# Mutating a minibinder against a HicA family toxin

A histidine sits on a strand of the target, an addiction module toxin of the HicA family, offering a ring that can both pack and hydrogen bond. Around it lie arginine-rich strands, a short loop and a helix carrying both charges. All structures and binding effects described here are computed, not measured.

Target sequence: MKAREVNRRIEHLGGKHTRQRGSHRMYEASTTHNGENVTARTTVAQHPGDIPNGTLRAIERDMEPVFGKGWLR

Starting binder, 90 residues: MTFSEGLRLMREARDRLKRRGARRAPYDLLSEAVDLFEELYNDDDGDDEEDVEWVADIFKRRVEEEGVPEDVRRAFDRGLEAFLAGIRSR

In silico complex, binder last:
Amino acid sequence: MKAREVNRRIEHLGGKHTRQRGSHRMYEASTTHNGENVTARTTVAQHPGDIPNGTLRAIERDMEPVFGKGWLR
Amino acid sequence: MTFSEGLRLMREARDRLKRRGARRAPYDLLSEAVDLFEELYNDDDGDDEEDVEWVADIFKRRVEEEGVPEDVRRAFDRGLEAFLAGIRSR
Repeated sequence: MKAREVNRRIEHLGGKHTRQRGSHRMYEASTTHNGENVTARTTVAQHPGDIPNGTLRAIERDMEPVFGKGWLR
Repeated sequence: MTFSEGLRLMREARDRLKRRGARRAPYDLLSEAVDLFEELYNDDDGDDEEDVEWVADIFKRRVEEEGVPEDVRRAFDRGLEAFLAGIRSR
């Protein structure tokens, strides 16, 4: 999976990139869960080529509190 | 403490994990951290301490959840501390 596809999914689900540091884009999203505000954050490297599976899984886990399990599959 | 020392410690953590024959996922996480902090080291400024702390918190959590060996985690944590010290002192 390429960074562009990961970026598109995050943005489609309502994530916003707040800054970019070097070739990493910083994403943040929030939702309300049981009346509580929940915020999740992650970084996505913008290099060409496929993102390593371990990194994809970490990005997926970072945003699970807001996007739900399996959102990056 | 300097940014280059922080980066060296993070690279050491990654290399220790590789020598131990770790699963691919923990290695990928440490490699991503090294890439990001290399770019922060080389790419100067306008960065504030809050942004670096934000990223450091993300990677600290990722590494803890992955369950790497204690010597690897300790080396990684020392690398993060060196980067944070460098930013706080500029």

The starting binder faces target His24 with its second helix, while its third helix runs across the strands to the target's helix. Each variant mutates the working design, meaning the best binder so far, and is compared with it.

## Variant 1: D43P and V55W

D43P with V55W is predicted to preserve affinity. Binder loop position 43 makes no steady contact as either residue. In the third helix, Val55 only grazes target Met26 and Thr43, whereas tryptophan packs against both, reaches Arg21 and hydrogen bonds to Thr43. The added contact brings no net gain in this pairing, and neither mutation is kept.

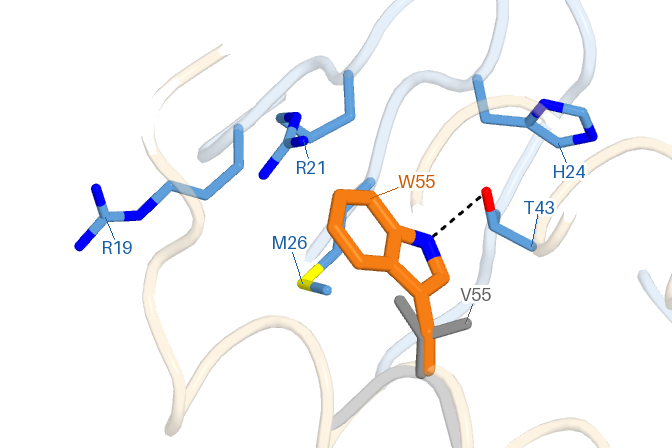
V55W beside target Arg19, Arg21, His24, Met26 and Thr43, with the old side chain gray, the new one orange and target residues blue. Dashes in these pictures mark polar contacts in a single prediction; a bond that most other predictions lack is treated as absent in the text.

## Variant 2: F59W and E66Q

Given F59W and E66Q, the binder is expected to bind about as well as before. Either ring at binder position 59 merely brushes target Thr43, and glutamine gives up Glu66's faint contact with target Arg61. Both third-helix positions seem peripheral, and the working design stands.

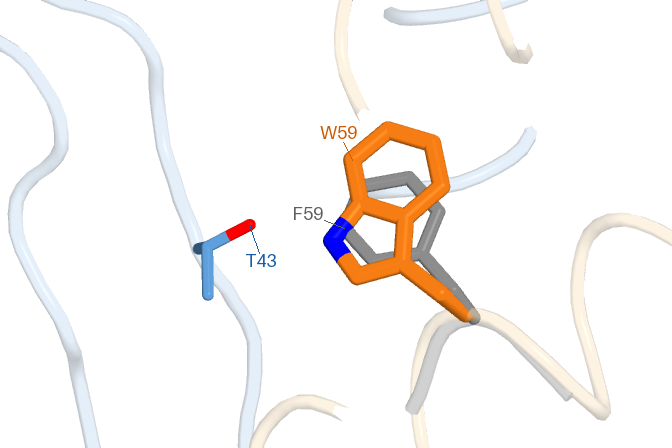
F59W beside target Thr43.

## Variant 3: E32K, E39Y and I58V

The predicted affinity conferred by E32K, E39Y and I58V trails far behind that of the working design. Before mutation, binder Glu32 and Glu39 in the second helix hydrogen bond to target His24, Glu39 also bonds to Ser23, and binder Ile58 rests on target Arg41 and Thr42. The variant cannot be placed reliably on the target, so its contacts are unknown. Removing acids that face a basic protein is a plausible cause, and the set is discarded.

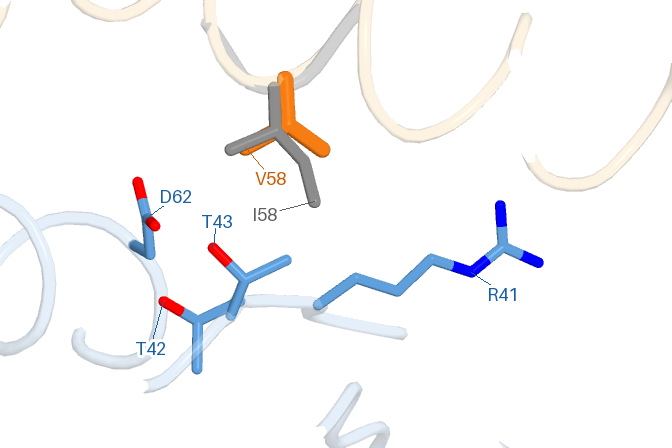
I58V, laid onto the earlier design's pose, with target Arg41, Thr42, Thr43 and Asp62.

## Variant 4: E32D and E65R

With E32D and E65R, predicted affinity increases. The shorter Asp32 leaves target His24 and hydrogen bonds to Thr55. In the binder's third helix, Glu65 paired with target Arg61; arginine instead forms a salt bridge with target Asp62 and a hydrogen bond to the Ala58 backbone. These links may outweigh the like charge of Arg61 nearby, though either mutation could supply the gain. Both enter the working design.

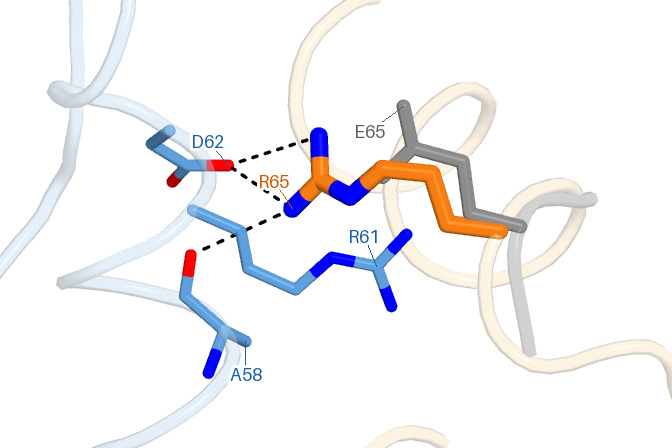
E65R with target Ala58, Arg61 and Asp62.

## Variant 5: I58Q and R65E

In the modelling, I58Q with R65E appears to compromise binding severely. Binder Gln58 hydrogen bonds to target Thr43 and Asp62 but loses isoleucine's packing on Arg41. Glu65 returns to target Arg61, abandoning Asp62 and the Ala58 backbone. The new polar contacts apparently cannot repay these losses, and neither mutation is kept.

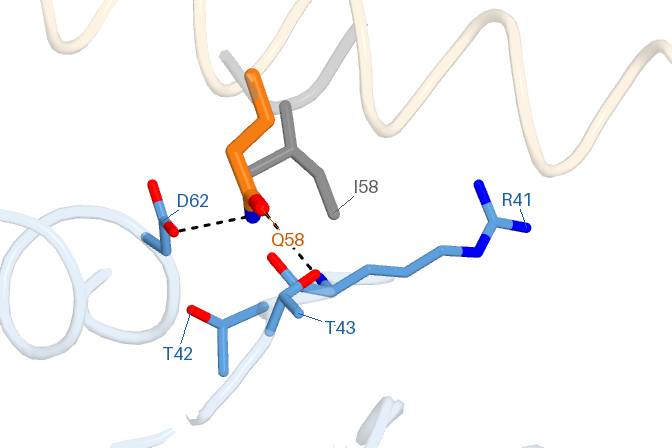
I58Q with target Arg41, Thr42, Thr43 and Asp62.

## Variant 6: D32F and D51E

D32F with D51E is predicted to reduce affinity. Binder Phe32 loses the hydrogen bond to target Thr55 and only skims that residue and Ala45. Glu51, in the third helix, retains aspartate's salt bridges to target Arg19 and Arg21 and adds packing on Met26. The poorly seated ring is thus the likelier culprit, but both are dropped.

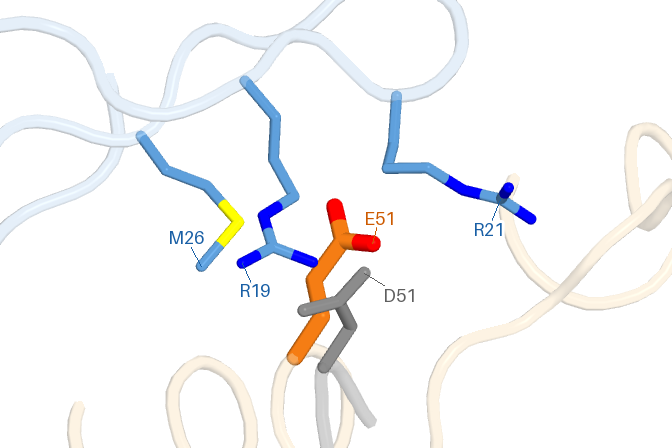
D51E with target Arg19, Arg21 and Met26.

## Variant 7: V55F

Given V55F alone, the binder is predicted to bind better. Where valine hardly reaches the target, phenylalanine packs against its Arg21, His24, Met26 and Thr43. Binder Asp43 also gains a salt bridge to target Arg21. The flat ring seems to fit this patch of the strands, and since tryptophan brought no gain alongside D43P, shape may matter more than bulk. V55F is carried forward.

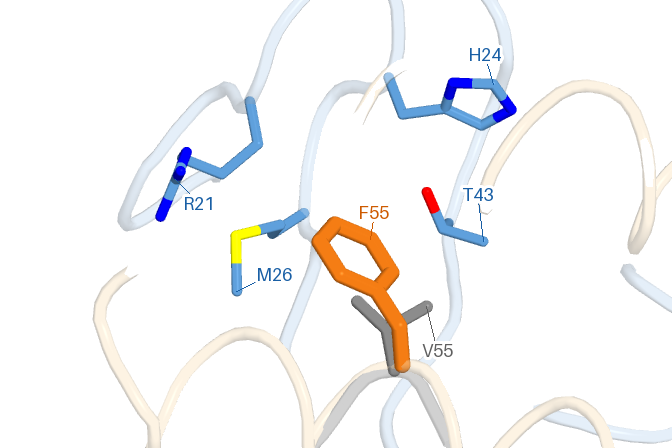
V55F with target Arg21, His24, Met26 and Thr43.

## Variant 8: I58V and R62H

The affinity expected from I58V and R62H falls below that of the working design. Binder Val58 still packs on target Arg41 and Thr42. Binder Arg62, in the third helix, ties the target's strand to its helix, hydrogen bonding to Thr42 and the Thr43 backbone while forming a salt bridge with Asp62. Histidine keeps a hydrogen bond to target Asp62 but loses the strand, probably explaining the decline. Neither is kept.

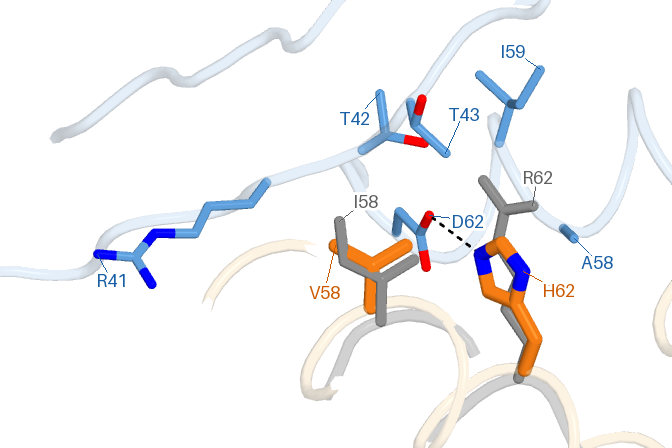
R62H and I58V with target Arg41, Thr42, Thr43, Ala58, Ile59 and Asp62.

## Variant 9: W54F

With W54F, predicted affinity roughly matches the working design. The smaller ring in the third helix keeps target Met26 and Arg41 while releasing Tyr27 and Thr42, suggesting that tryptophan's extra reach adds little. The working design retains Trp54.

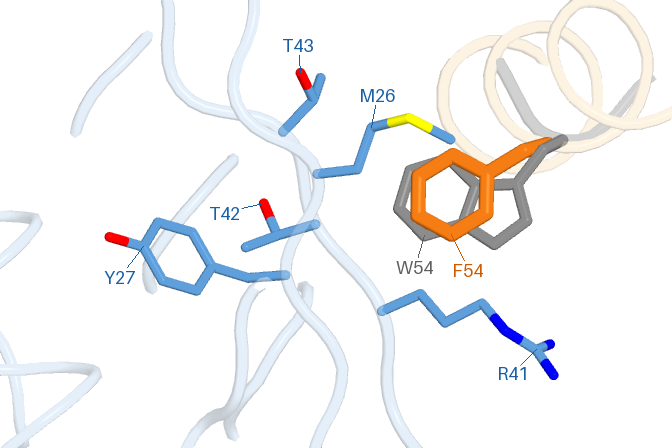
W54F with target Met26, Tyr27, Arg41, Thr42 and Thr43.

## Variant 10: L36A, D47L and F59H

By computation, L36A, D47L and F59H together appear to boost binding. Ala36 in the binder's second helix still packs on target His24, and neighbouring binder Asp35 gains hydrogen bonds to target His24 and His47, perhaps because the smaller residue leaves room. Loop residue Leu47 gives up a salt bridge to target Arg21, and His59 touches target Thr43 less than phenylalanine did. The contacts do not clearly explain the gain, and all three are carried forward.

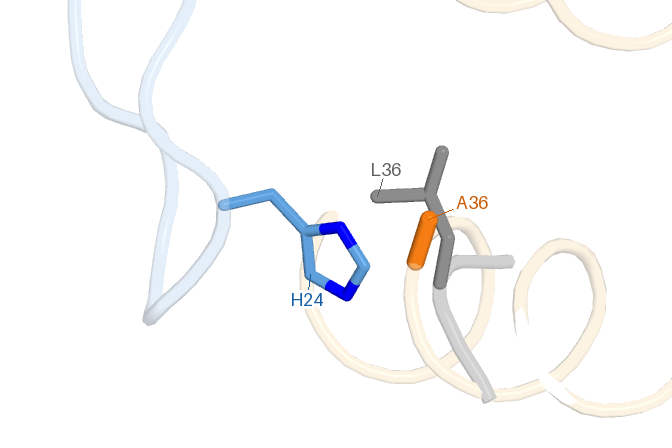
L36A beside target His24.

## Variant 11: D32E, F55L and R65E

The combination D32E, F55L and R65E is predicted to reduce affinity sharply. Binder Glu32 regains a hydrogen bond to target His24, but Leu55 covers only target Met26 and Thr43, losing the ring's contact with Arg21 and His24. Glu65 again trades target Asp62 and Ala58 for a salt bridge to Arg61. Either loss could matter, and the set is discarded.

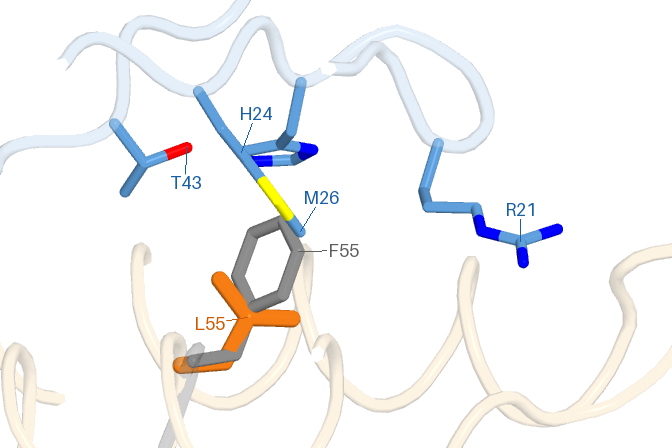
F55L with target Arg21, His24, Met26 and Thr43.

## Variant 12: D32E, F55V and R65E

Given D32E, F55V and R65E, the binder is expected to bind far worse. Glu32 and Glu65 behave as in the previous variant, while Val55 retains just a glancing contact with target Met26. Because V55F alone improved the prediction, reversing it probably accounts for part of the drop. The working design stands.

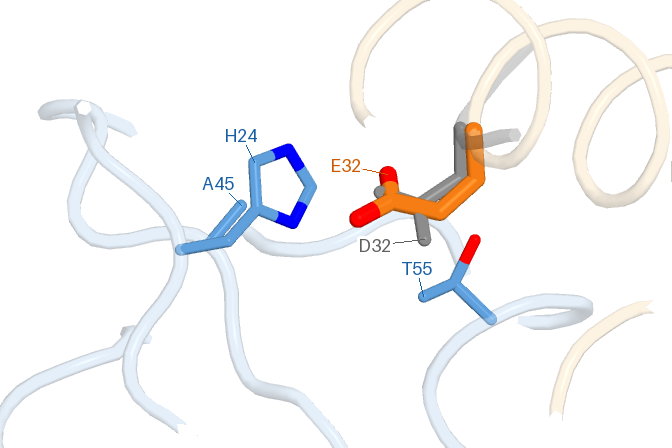
D32E with target His24, Ala45 and Thr55.

## Variant 13: D48Q and I58V

The predicted affinity conferred by D48Q and I58V exceeds that of the working design. Gln48 in the binder's loop loses a salt bridge to target Arg19, while Val58 keeps target Arg41 and Thr42 and adds Thr43. The contacts explain this only partly, since a salt bridge between binder Asp51 and target Arg21 also disappears. Valine is evidently tolerated, which points to its partner mutations in variants 3 and 8. Both mutations are kept.

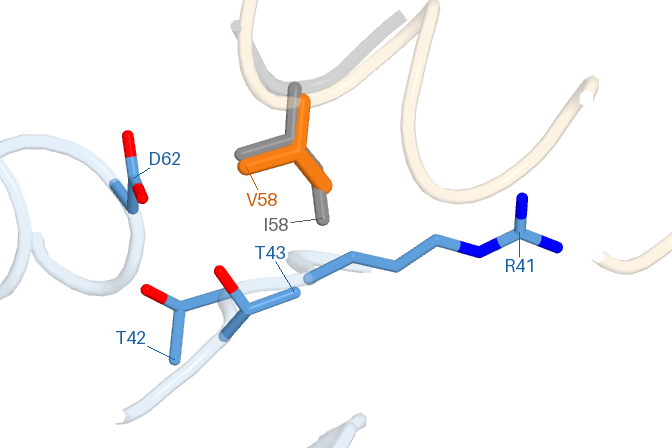
I58V with target Arg41, Thr42, Thr43 and Asp62.

## Variant 14: F55Y and R62K

With F55Y and R62K, predicted affinity decreases greatly. Binder Tyr55 hydrogen bonds to the backbone of target Arg21 and His24 but no longer packs on Arg21 or Thr43. Binder Lys62 preserves the salt bridge to target Asp62 and bonds to Thr43, yet loses Thr42. The hydroxyl may displace the ring, and lysine may be unable to copy arginine's forked hydrogen bonding. Neither is kept.

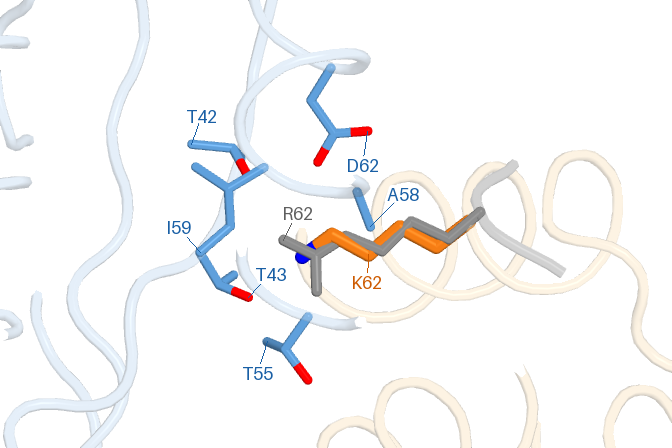
R62K with target Thr42, Thr43, Thr55, Ala58, Ile59 and Asp62.

## Variant 15: A36P, L47F and D51L

In the modelling, A36P, L47F and D51L appear to compromise binding heavily. Binder Pro36 still touches target His24, but proline tends to distort a helix, and Asp28 in the same binder helix loses its hold on target Gly54 and Thr55. Phe47 loses leucine's packing on target Arg21, and Leu51 exchanges a salt bridge with target Arg19 for packing on Arg21 and Met26. Any of these could contribute, and all are dropped.

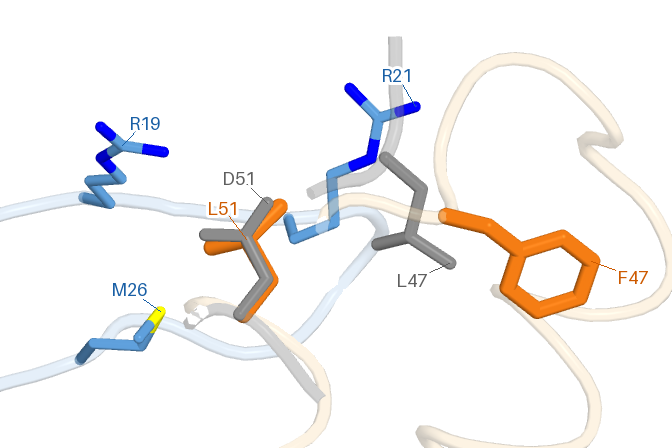
D51L and L47F with target Arg19, Arg21 and Met26.

## Variant 16: W54M and R65A

W54M with R65A is predicted to leave affinity about unchanged. Binder Met54 keeps target Met26 and Arg41 and reaches Arg19, but releases Tyr27, Thr42 and Thr43. Ala65 loses target Asp62 and Ala58, while binder Glu66 picks up a salt bridge to target Arg61. Avoiding glutamate at position 65 may therefore matter more than having arginine. The working design stands.

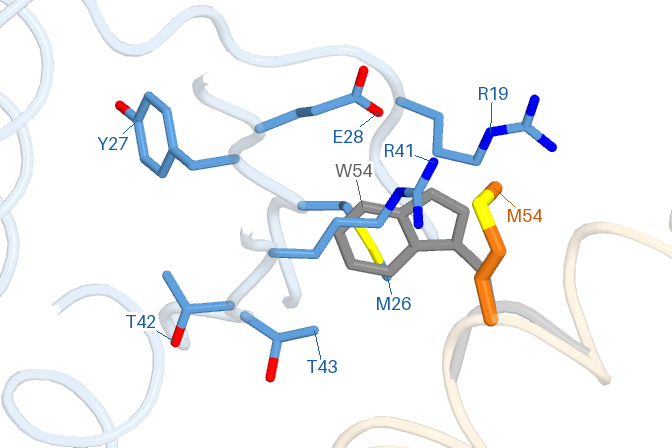
W54M with target Arg19, Met26, Tyr27, Glu28, Arg41, Thr42 and Thr43.

## Variant 17: D35E and W54F

Given D35E and W54F, the binder is predicted to bind better. Glu35 keeps the hydrogen bond to target His47 and packs on His24 instead of bonding to it, while binder Asp32 and Glu39 regain hydrogen bonds to His24. Phe54 packs on target Met26, Arg41 and Thr43, releasing Tyr27 and Thr42. W54F alone was neutral in an earlier background, so D35E is the likelier source of the gain. Both are kept.

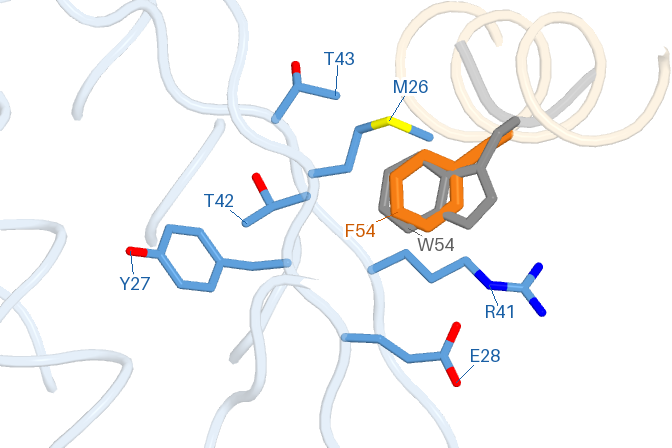
W54F with target Met26, Tyr27, Glu28, Arg41, Thr42 and Thr43.

## The final design

Variant 17 is the best design overall, with a confidently modelled interface and predicted binding far better than at the start. It carries E32D, D35E, L36A, D47L, D48Q, W54F, V55F, I58V, F59H and E65R.

Final sequence: MTFSEGLRLMREARDRLKRRGARRAPYDLLSDAVEAFEELYNDDDGLQEEDVEFFADVHKRRVEREGVPEDVRRAFDRGLEAFLAGIRSR

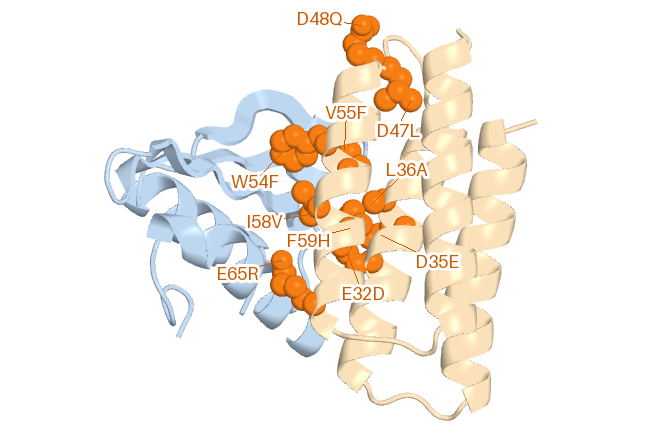
The final complex, with the target pale blue, the binder pale orange and side chains that differ from the start as orange spheres.

## What the target wants

On the target's strands, the predictions favor nonpolar packing. Phenylalanine at binder position 55, against target Arg21, His24, Met26 and Thr43, is the one gain isolated by a single mutation. Position 58 suits valine or isoleucine, while position 54 accepts tryptophan, phenylalanine or methionine.

Around this patch they favor well-placed polar groups. Acids at binder positions 32, 35 and 39, with a small residue at 36, surround target His24, and an acid at 51 meets target Arg19. Arginine at binder position 62 links target Thr42, Thr43 and Asp62, and position 65 takes arginine or tolerates alanine. The salt bridges from binder loop positions 47 and 48 appear dispensable.

The predictions argue against glutamate at binder position 65, histidine or lysine at 62, glutamine at 58, and valine, leucine or tyrosine at 55. They also disfavor proline in the second helix and replacing the acids at 32, 39 or 51 with basic or hydrophobic residues. Most of these cautions come from combined mutations, so the share of each remains uncertain.